# An antibody Fv against a Carnobacterium DUF771 protein

The starting design is an antibody Fv that sits on a largely helical surface of a DUF771 domain-containing protein from Carnobacterium. All structures and binding effects described here are computed predictions, and none is an experimental observation.

Target: MALDELVNELIEIKVNEKMHQLKSEMDLFKPFFKINILSDEIEKTPKWIRENLCTDELMKKKLVKKIGGEWHFRNPEIFKYLHDEWWLKK

Starting design: VH: EVQLLESGGGLVQPGGSLRLSCAASGFTISNYPMSWVRQAPGKGLEWVSSISRKIGIAYYADSVKGRFTISRDNSKNTLYLQMNSLRAEDTAVYYCARTPRKGDLSEDNQAVWGQGTTVTVSS VL: QAVLTQPASLSASPGASASLTCTLRSGFNVGSVWIYWYQQKPGSPPQYLLRYKSDSYKQQGSGVPSRFSGSKDASANAGILLISGLQSEDEADYYCMIDLFFRLVFGGGTKLTVL

The predicted pose of the binder on its target:
């Protein structure tokens, strides 16, 4: 394999790594995001999130919805709800 | 070495304004939740404000809502606290703090405090 | 009612152990949260000691001696900081903290006296 071909392969690997990083960061700014992003941000398991946040109450508040079999959460409103309202009901 | 260095404290009259700065080194400030915590003379620690990582959602204690604004400048790796309508009860040492990511147990992921900057609100 | 309650003071002899408690208000579950512990000496900023959620999820602060350890008493709804082999330099204020969805809540602090 020629040196030019090796350099091009390394460039492609680096570009792919950067694209993954950028896509991951862009998902944080979408108007809705999936359970894994919420789990990472609030540091609760997906199980905890399903049990506590995927409720009829929060769907009525338009903070969560199910699209194509997957739970989606309104950004940034779900965080403000957790901070301001959810834990005060205890 | 991870460090936080606060500045901008001073003596101000009631109703006045100050802006505190917290310069971070050894890490990228937008990768962690960042907070301001204050301590009045002879008193305990009181949370003032936080900003979430990446998204940058701001949160405030009830005692400072509407008067204080937390922000950051990622290009300068610096956290700010704009304090308006200052009151005597805002007199405290103000600390900048980093909270670790909970699921990351690595040595690099430690809680970090700055040295503090003193704000005195007095007639 | 305060979310976290710590005794205002505690005394213990050099070489003994001190058990510092951080009790959560009714309605909160100590098993569901990380408990953070900080040490503060006069004229100095707080220093991170450790944090504890369970025996499988805990972190010692960098350079913090292993004689500092965290645990929980579920029946008392409390986090515990254990300091064994007390030394005179352990005389300080100790704060517990929890993070409630981007709200940091501190206990009132315990003044530990070693005498």
């Amino acid at each position: 394999m020629a040196l030019d071909e090796l350099v091009n392969e390394l460039i492609e690997i680096k570009v792919n790594e950067k694209m993954h990083q950028l896509k991951s960061e862009m998902d944080l700014f979408k108007p809705f995001f999936k359970i894994n992003i919420l789990s990472d941000e609030i540091e609760k398991t997906p199980k905890w999130i399903r049990e506590n946040l995927c409720t009829d109450e929060l769907m009525k508040k338009k903070l969560v919805k199910k699209i194509g079999g997957e739970w989606h959460f309104r950004n940034p409103e779900i965080f403000k709800y957790l901070h301001d309202e959810w834990w005060l009901k205890k | 070495e991870v460090q936080l260095l606060e500045s901008g404290g001073g003596l101000v009259q009631p109703g006045g304004s100050l802006r505190l700065s917290c310069a971070a080194s050894g890490f990228t400030i937008s990768n962690y939740p960042m907070s301001w915590v204050r301590q009045a003379p002879g008193k305990g620690l009181e949370w003032v404000s936080s900003i979430s990582r990446k998204i940058g959602i701001a949160y405030y204690a009830d005692s400072v809502k509407g008067r204080f604004t937390i922000s950051r400048d990622n290009s300068k790796n610096t956290l700010y606290l704009q304090m308006n309508s200052l009151r005597a009860e805002d007199t405290a040492v103000y600390y900048c703090a980093r909270t670790p990511r909970k699921g990351d147990l690595s040595e690099d992921n430690q809680a970090v405090w700055g040295q503090g900057t003193t704000v005195t609100v007095s007639s | 009612q305060a979310v976290l309650t710590q005794p205002a003071s505690l005394s213990a002899s050099p070489g003994a152990s001190a058990s510092l408690t951080c009790t959560l208000r009714s309605g909160f579950n100590v098993g569901s949260v990380w408990i953070y512990w900080y040490q503060q000496k006069p004229g100095s900023p707080p220093q991170y000691l450790l944090r504890y959620k369970s025996d499988s999820y805990k972190q010692q602060g960098s350079g913090v001696p292993s004689r500092f350890s965290g645990s929980k008493d579920a029946s008392a709804n409390a986090g515990i900081l254990l300091i064994s082999g007390l030394q005179s330099e352990d005389e300080a204020d100790y704060y517990c903290m929890i993070d409630l969805f981007f709200r940091l809540v501190f206990g009132g602090g315990t003044k530990l006296t070693v005498l």

Numbering runs sequentially along each chain rather than by an antibody scheme. Binder residues carry the prefix VH or VL, and residues without a prefix belong to the target.

On the heavy side, VH R53 and VH R101 form salt bridges with an acidic patch made of D40, E41 and E43, while VH I55 and VH I57 cover a nonpolar surface around F79. On the light side, VL F101 nestles among I42, K44, W48, L82 and W86, and VL R103 hydrogen-bonds to H83. VL F28 and VL L100 rest against W87. Each variant is built on the best design so far, called the reference, and compared with it.

## The light chain around W87

With VL L100N, in CDR-L3, predicted binding is essentially unchanged. Asparagine lies against W87 as leucine does, which suggests that this contact tolerates a polar side chain of similar size. The starting design remains the reference.

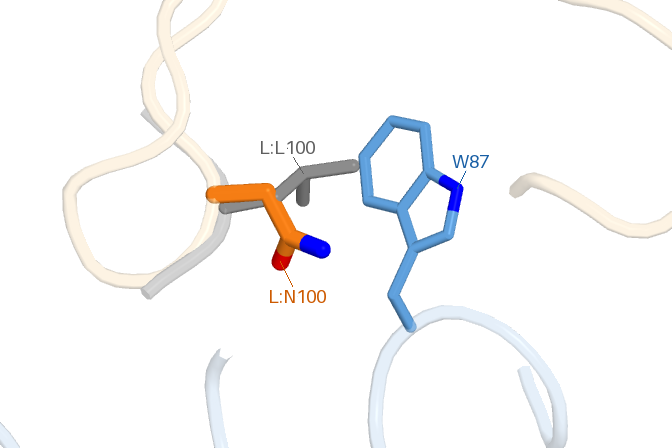
VL L100N beside W87, with the old side chain in gray, the new one in orange and the target residue in blue. These views use one predicted model apiece and draw its polar contacts as dashes; only those that persist from model to model count as bonds in the text.

VL F28I, in CDR-L1, is predicted to boost binding. The smaller, branched isoleucine keeps the contact with W87. Nearby, VL F101 now reaches W87 and VL R103 gains a salt bridge to D84. On the other hand, VL K53 approaches the like-charged K44, and the heavy chain loses salt bridges to E25 and E41. The benefit may come from the light-chain loops settling better around the tryptophan. This variant becomes the reference.

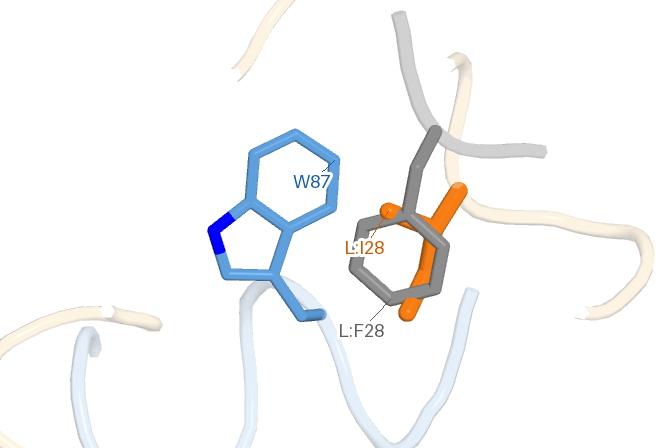
VL F28I with the target's W87.

The variant VL L100F is inferior by the score. Phenylalanine touches K90 as well as W87, but VH I55 comes away from E41 and F79, and VH R53 switches from D40 to E41. Since leucine and asparagine both fit here, the larger ring may be shifting the whole Fv. Leucine stays.

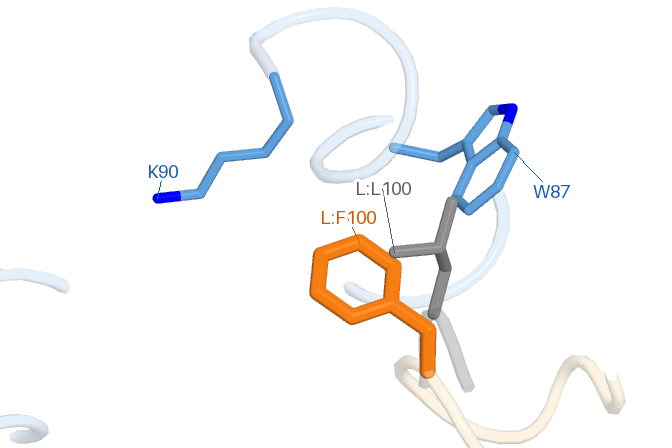
VL L100F with W87 and K90.

## The heavy loops, the acidic patch and the H83 helix

Pairing VH I57Y/VL R103N, in CDR-H2 and CDR-L3, reduces predicted binding. Tyrosine keeps isoleucine's contact with F79, adds P76 and hydrogen-bonds to N75. Asparagine, however, only grazes H83, giving up arginine's hydrogen bonds there, its salt bridge to D84 and its contact with L88. Those losses plausibly outweigh the gains, though neither substitution is tested alone. Neither is kept.

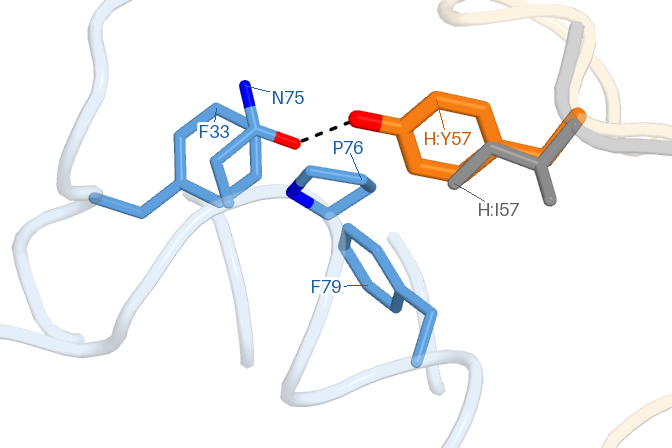
VH I57Y among F33, N75, P76 and F79.

VH R53N, in CDR-H2, is predicted to diminish binding sharply. Arginine forms a salt bridge with D40, whereas the shorter, neutral asparagine finds no lasting partner. The acidic patch appears to call for reach and positive charge at this position, and arginine is retained.

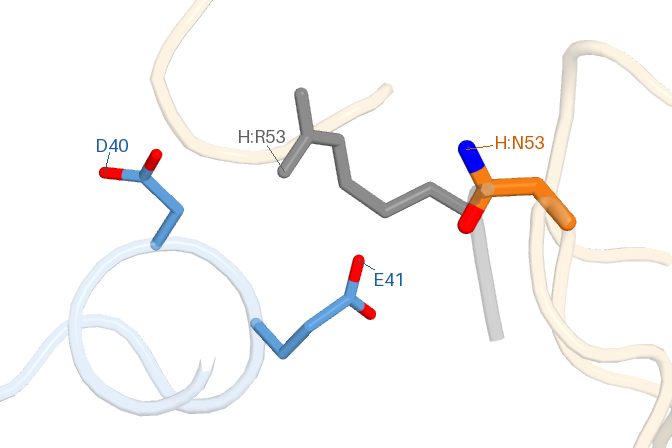
VH R53N with D40 and E41.

Predicted binding is reduced by VH R101G, in CDR-H3. In the current reference this arginine only brushes E43, so little direct contact is lost when glycine makes none. Elsewhere, VH R53 trades D40 for E41, and VH I55 leaves E41 and F79. Removing a positive charge near the acidic patch, or loosening the loop, could account for the decline. The reference stands.

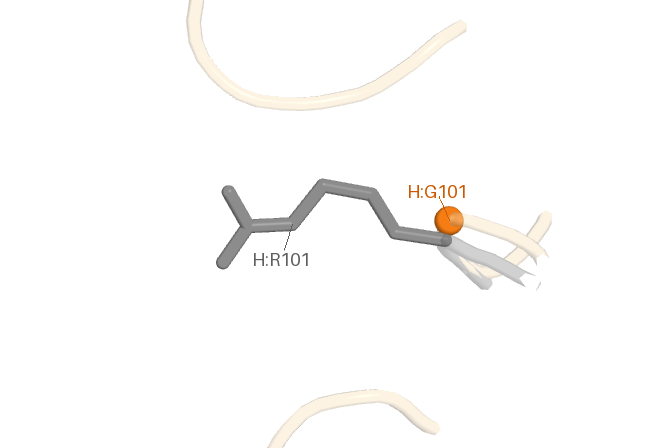
VH R101G with the old binder laid onto the new pose and no target residue near enough to draw.

The double substitution VH Y59D/VL F102K, in CDR-H2 and CDR-L3, greatly reduces predicted binding. In the reference, the tyrosine lies against H83 and the phenylalanine lightly touches E41 and H83. The variant cannot be placed reliably on the target, so its contacts are unknown. Putting charges in place of interfacial aromatic rings may carry a desolvation cost, but the separate effects cannot be resolved. Both substitutions are dropped.

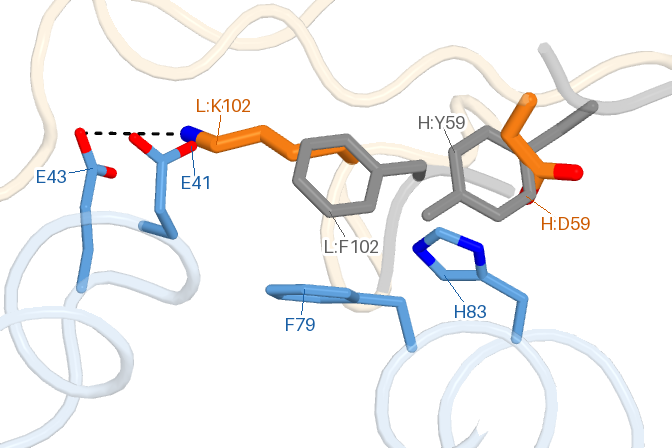
VH Y59D/VL F102K with E41, E43, F79 and H83.

VH S52G/Y59T, both in CDR-H2, is far inferior by the score. Local contacts explain little: glycine skims E41 as serine does, and threonine still meets H83. In the light chain, however, VL F101 and VL R103 lose hydrogen bonds to H83, and the D84 salt bridge disappears. The smaller side chains may give less support to the neighbouring CDR-L3. The pair is not carried forward.

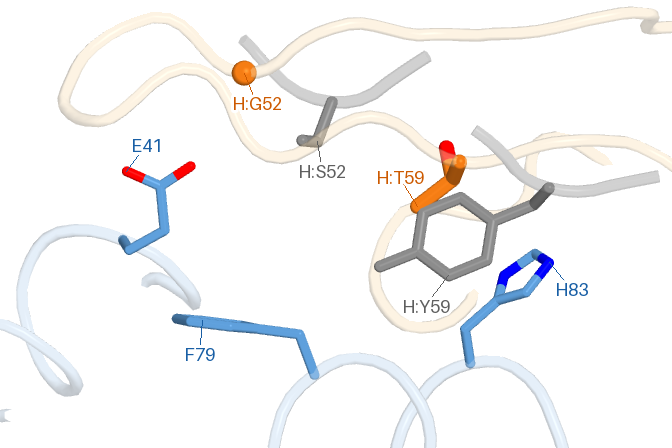
VH S52G/Y59T with E41, F79 and H83.

## The W48 and W86 pocket and its rim

VL F101M, in CDR-L3, is predicted to diminish binding. Methionine holds on to W48, L82, W86 and the backbone hydrogen bond to H83, but misses I42, K44 and W87. The salt bridges from VH R53 to D40 and from VL R103 to D84 also go. A slim, flexible chain seems to fill this pocket less well than a flat ring, and phenylalanine stays.

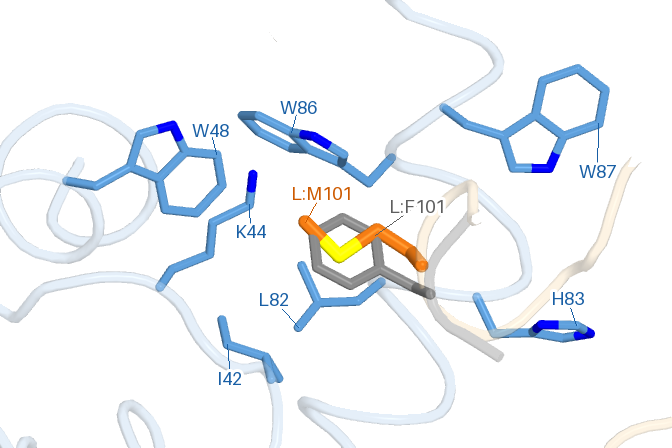
VL F101M among I42, K44, W48, L82, H83, W86 and W87.

With VL S32E, in CDR-L1, predicted binding is improved. Serine makes only glancing contact with K44 and W87, while the longer glutamate lies against W87. No salt bridge to K44 appears, so added packing on the tryptophan is the more direct explanation. The new reference carries VL F28I/S32E.

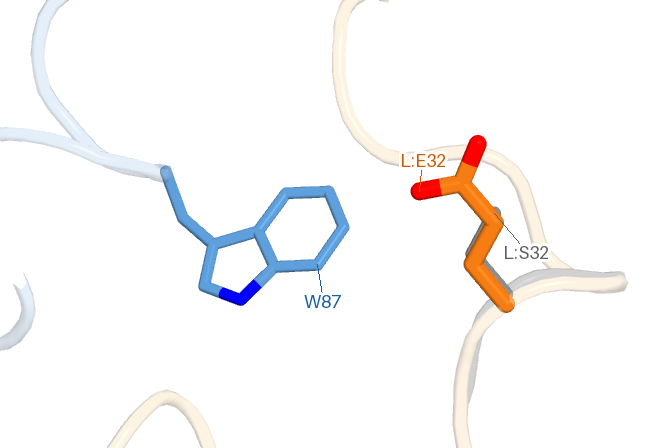
VL S32E beside W87.

Combining VH R53Y/VL F101N reduces predicted binding severely. It removes both the charge that pairs with D40 and the ring that fills the pocket, and no dependable binding arrangement emerges. Earlier single substitutions show that each position is sensitive, so both may contribute. The variant is set aside.

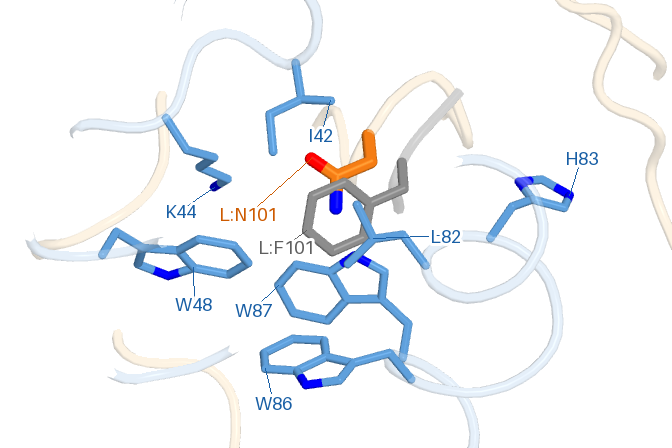
VL F101N with I42, K44, W48, L82, H83, W86 and W87.

A large reduction in predicted binding follows VL R103S. Serine keeps a hydrogen bond to H83 but loses arginine's hold on the H83 backbone, D84 and L88. VL E32 also leaves W87, and VH K102 loses its salt bridge to E43. As with asparagine earlier, a short neutral residue apparently cannot span this site. Arginine is retained.

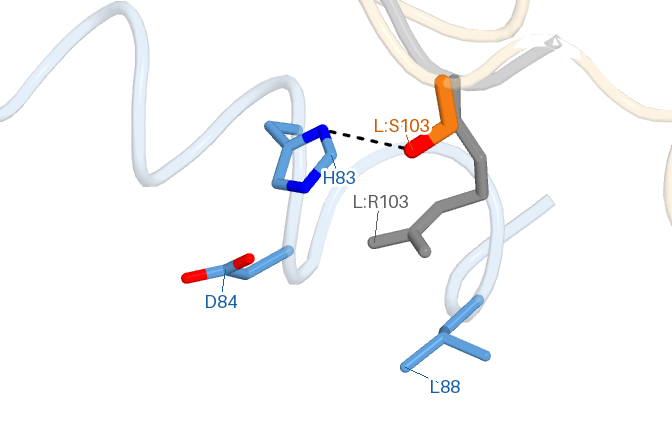
VL R103S with H83, D84 and L88.

VL F101Y is far inferior to the reference by the score. Tyrosine adds only a hydroxyl, yet it loses I42, K44, W48 and W87, keeping L82, W86 and the backbone hydrogen bond to H83. Heavy-chain salt bridges to D40 and E43 vanish too. The pocket may lack room or a polar partner for the hydroxyl, which would also explain why flexible, nonpolar methionine costs less. Phenylalanine again stays.

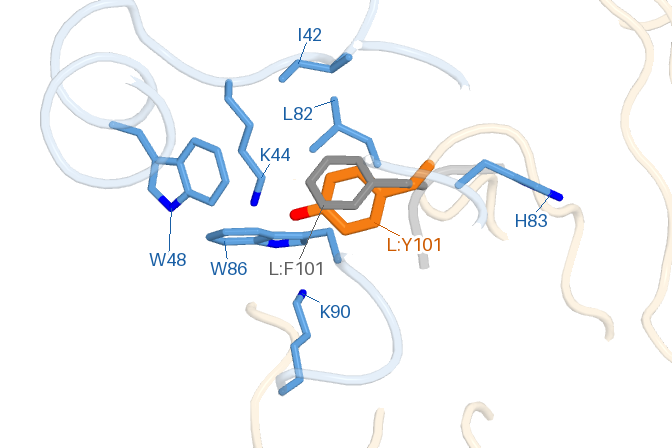
VL F101Y among I42, K44, W48, L82, H83, W86 and K90.

## The heavy loops at F79 and E43

VH I55F/A58G, in CDR-H2, is predicted to boost binding. Phenylalanine keeps isoleucine's contacts with L28, E41 and F79, extends to F33 and I37, and makes a backbone hydrogen bond to E41. VL F102 also settles against E41. Neither alanine nor glycine at VH position 58 engages the target consistently. Fuller coverage of the nonpolar surface is a plausible cause, but glycine may help the loop adjust, so the credit belongs to the pair. Both enter the reference.

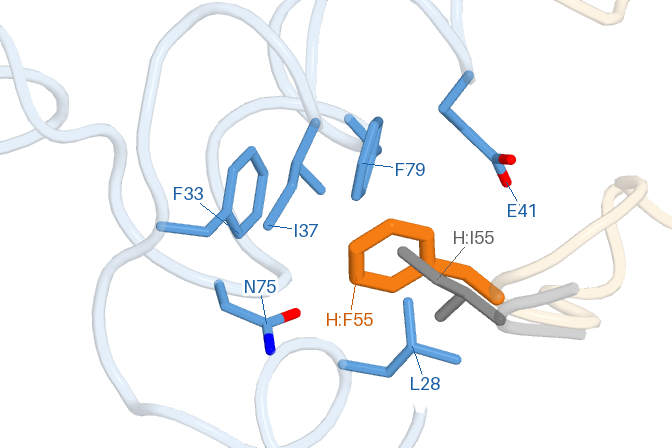
VH I55F with L28, F33, I37, E41, N75 and F79.

With VH R101D, predicted binding is greatly reduced. In this reference the arginine forms a salt bridge with E43, and aspartate puts a negative charge beside it instead. The VH F55 hydrogen bond to E41 and the VL R103 salt bridge to D84 are lost as well. Charge repulsion would fit the milder decline seen earlier with neutral glycine. Arginine is kept.

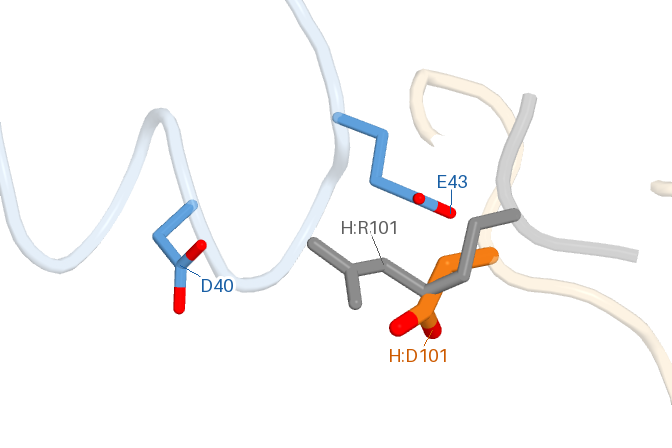
VH R101D with D40 and E43.

## The whole interface

The best design carries VH I55F/A58G and VL F28I/S32E. Its predicted binding is greatly improved over the start, and its interface is modelled with confidence.

Final design: VH: EVQLLESGGGLVQPGGSLRLSCAASGFTISNYPMSWVRQAPGKGLEWVSSISRKFGIGYYADSVKGRFTISRDNSKNTLYLQMNSLRAEDTAVYYCARTPRKGDLSEDNQAVWGQGTTVTVSS VL: QAVLTQPASLSASPGASASLTCTLRSGINVGEVWIYWYQQKPGSPPQYLLRYKSDSYKQQGSGVPSRFSGSKDASANAGILLISGLQSEDEADYYCMIDLFFRLVFGGGTKLTVL

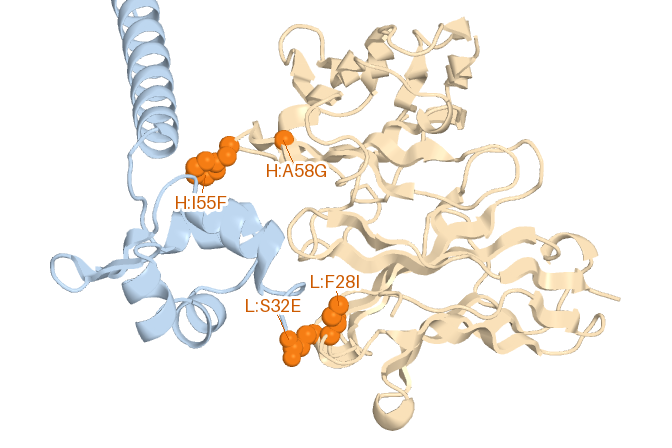
The final complex, with the target in pale blue, the binder in pale orange and side chains that differ from the start as orange spheres.

The predictions favor a binder that combines nonpolar anchors with long, positive side chains. Phenylalanine at VL 101 suits the pocket lined by I42, W48, L82 and W86. Phenylalanine at VH 55, tested only with glycine at VH 58, covers L28, F33, I37 and F79. Arginine is preferred at VH 53 for D40, at VH 101 for E43, and at VL 103 for H83 and D84. Around W87, the favored residues are isoleucine at VL 28, glutamate at VL 32 and a medium-sized side chain at VL 100.

The predictions argue against replacing those arginines with short neutral or acidic residues, adding a hydroxyl or removing the ring at VL 101, and placing phenylalanine at VL 100. They also favor keeping VH S52, VH Y59 and VL F102, although that evidence comes only from paired substitutions.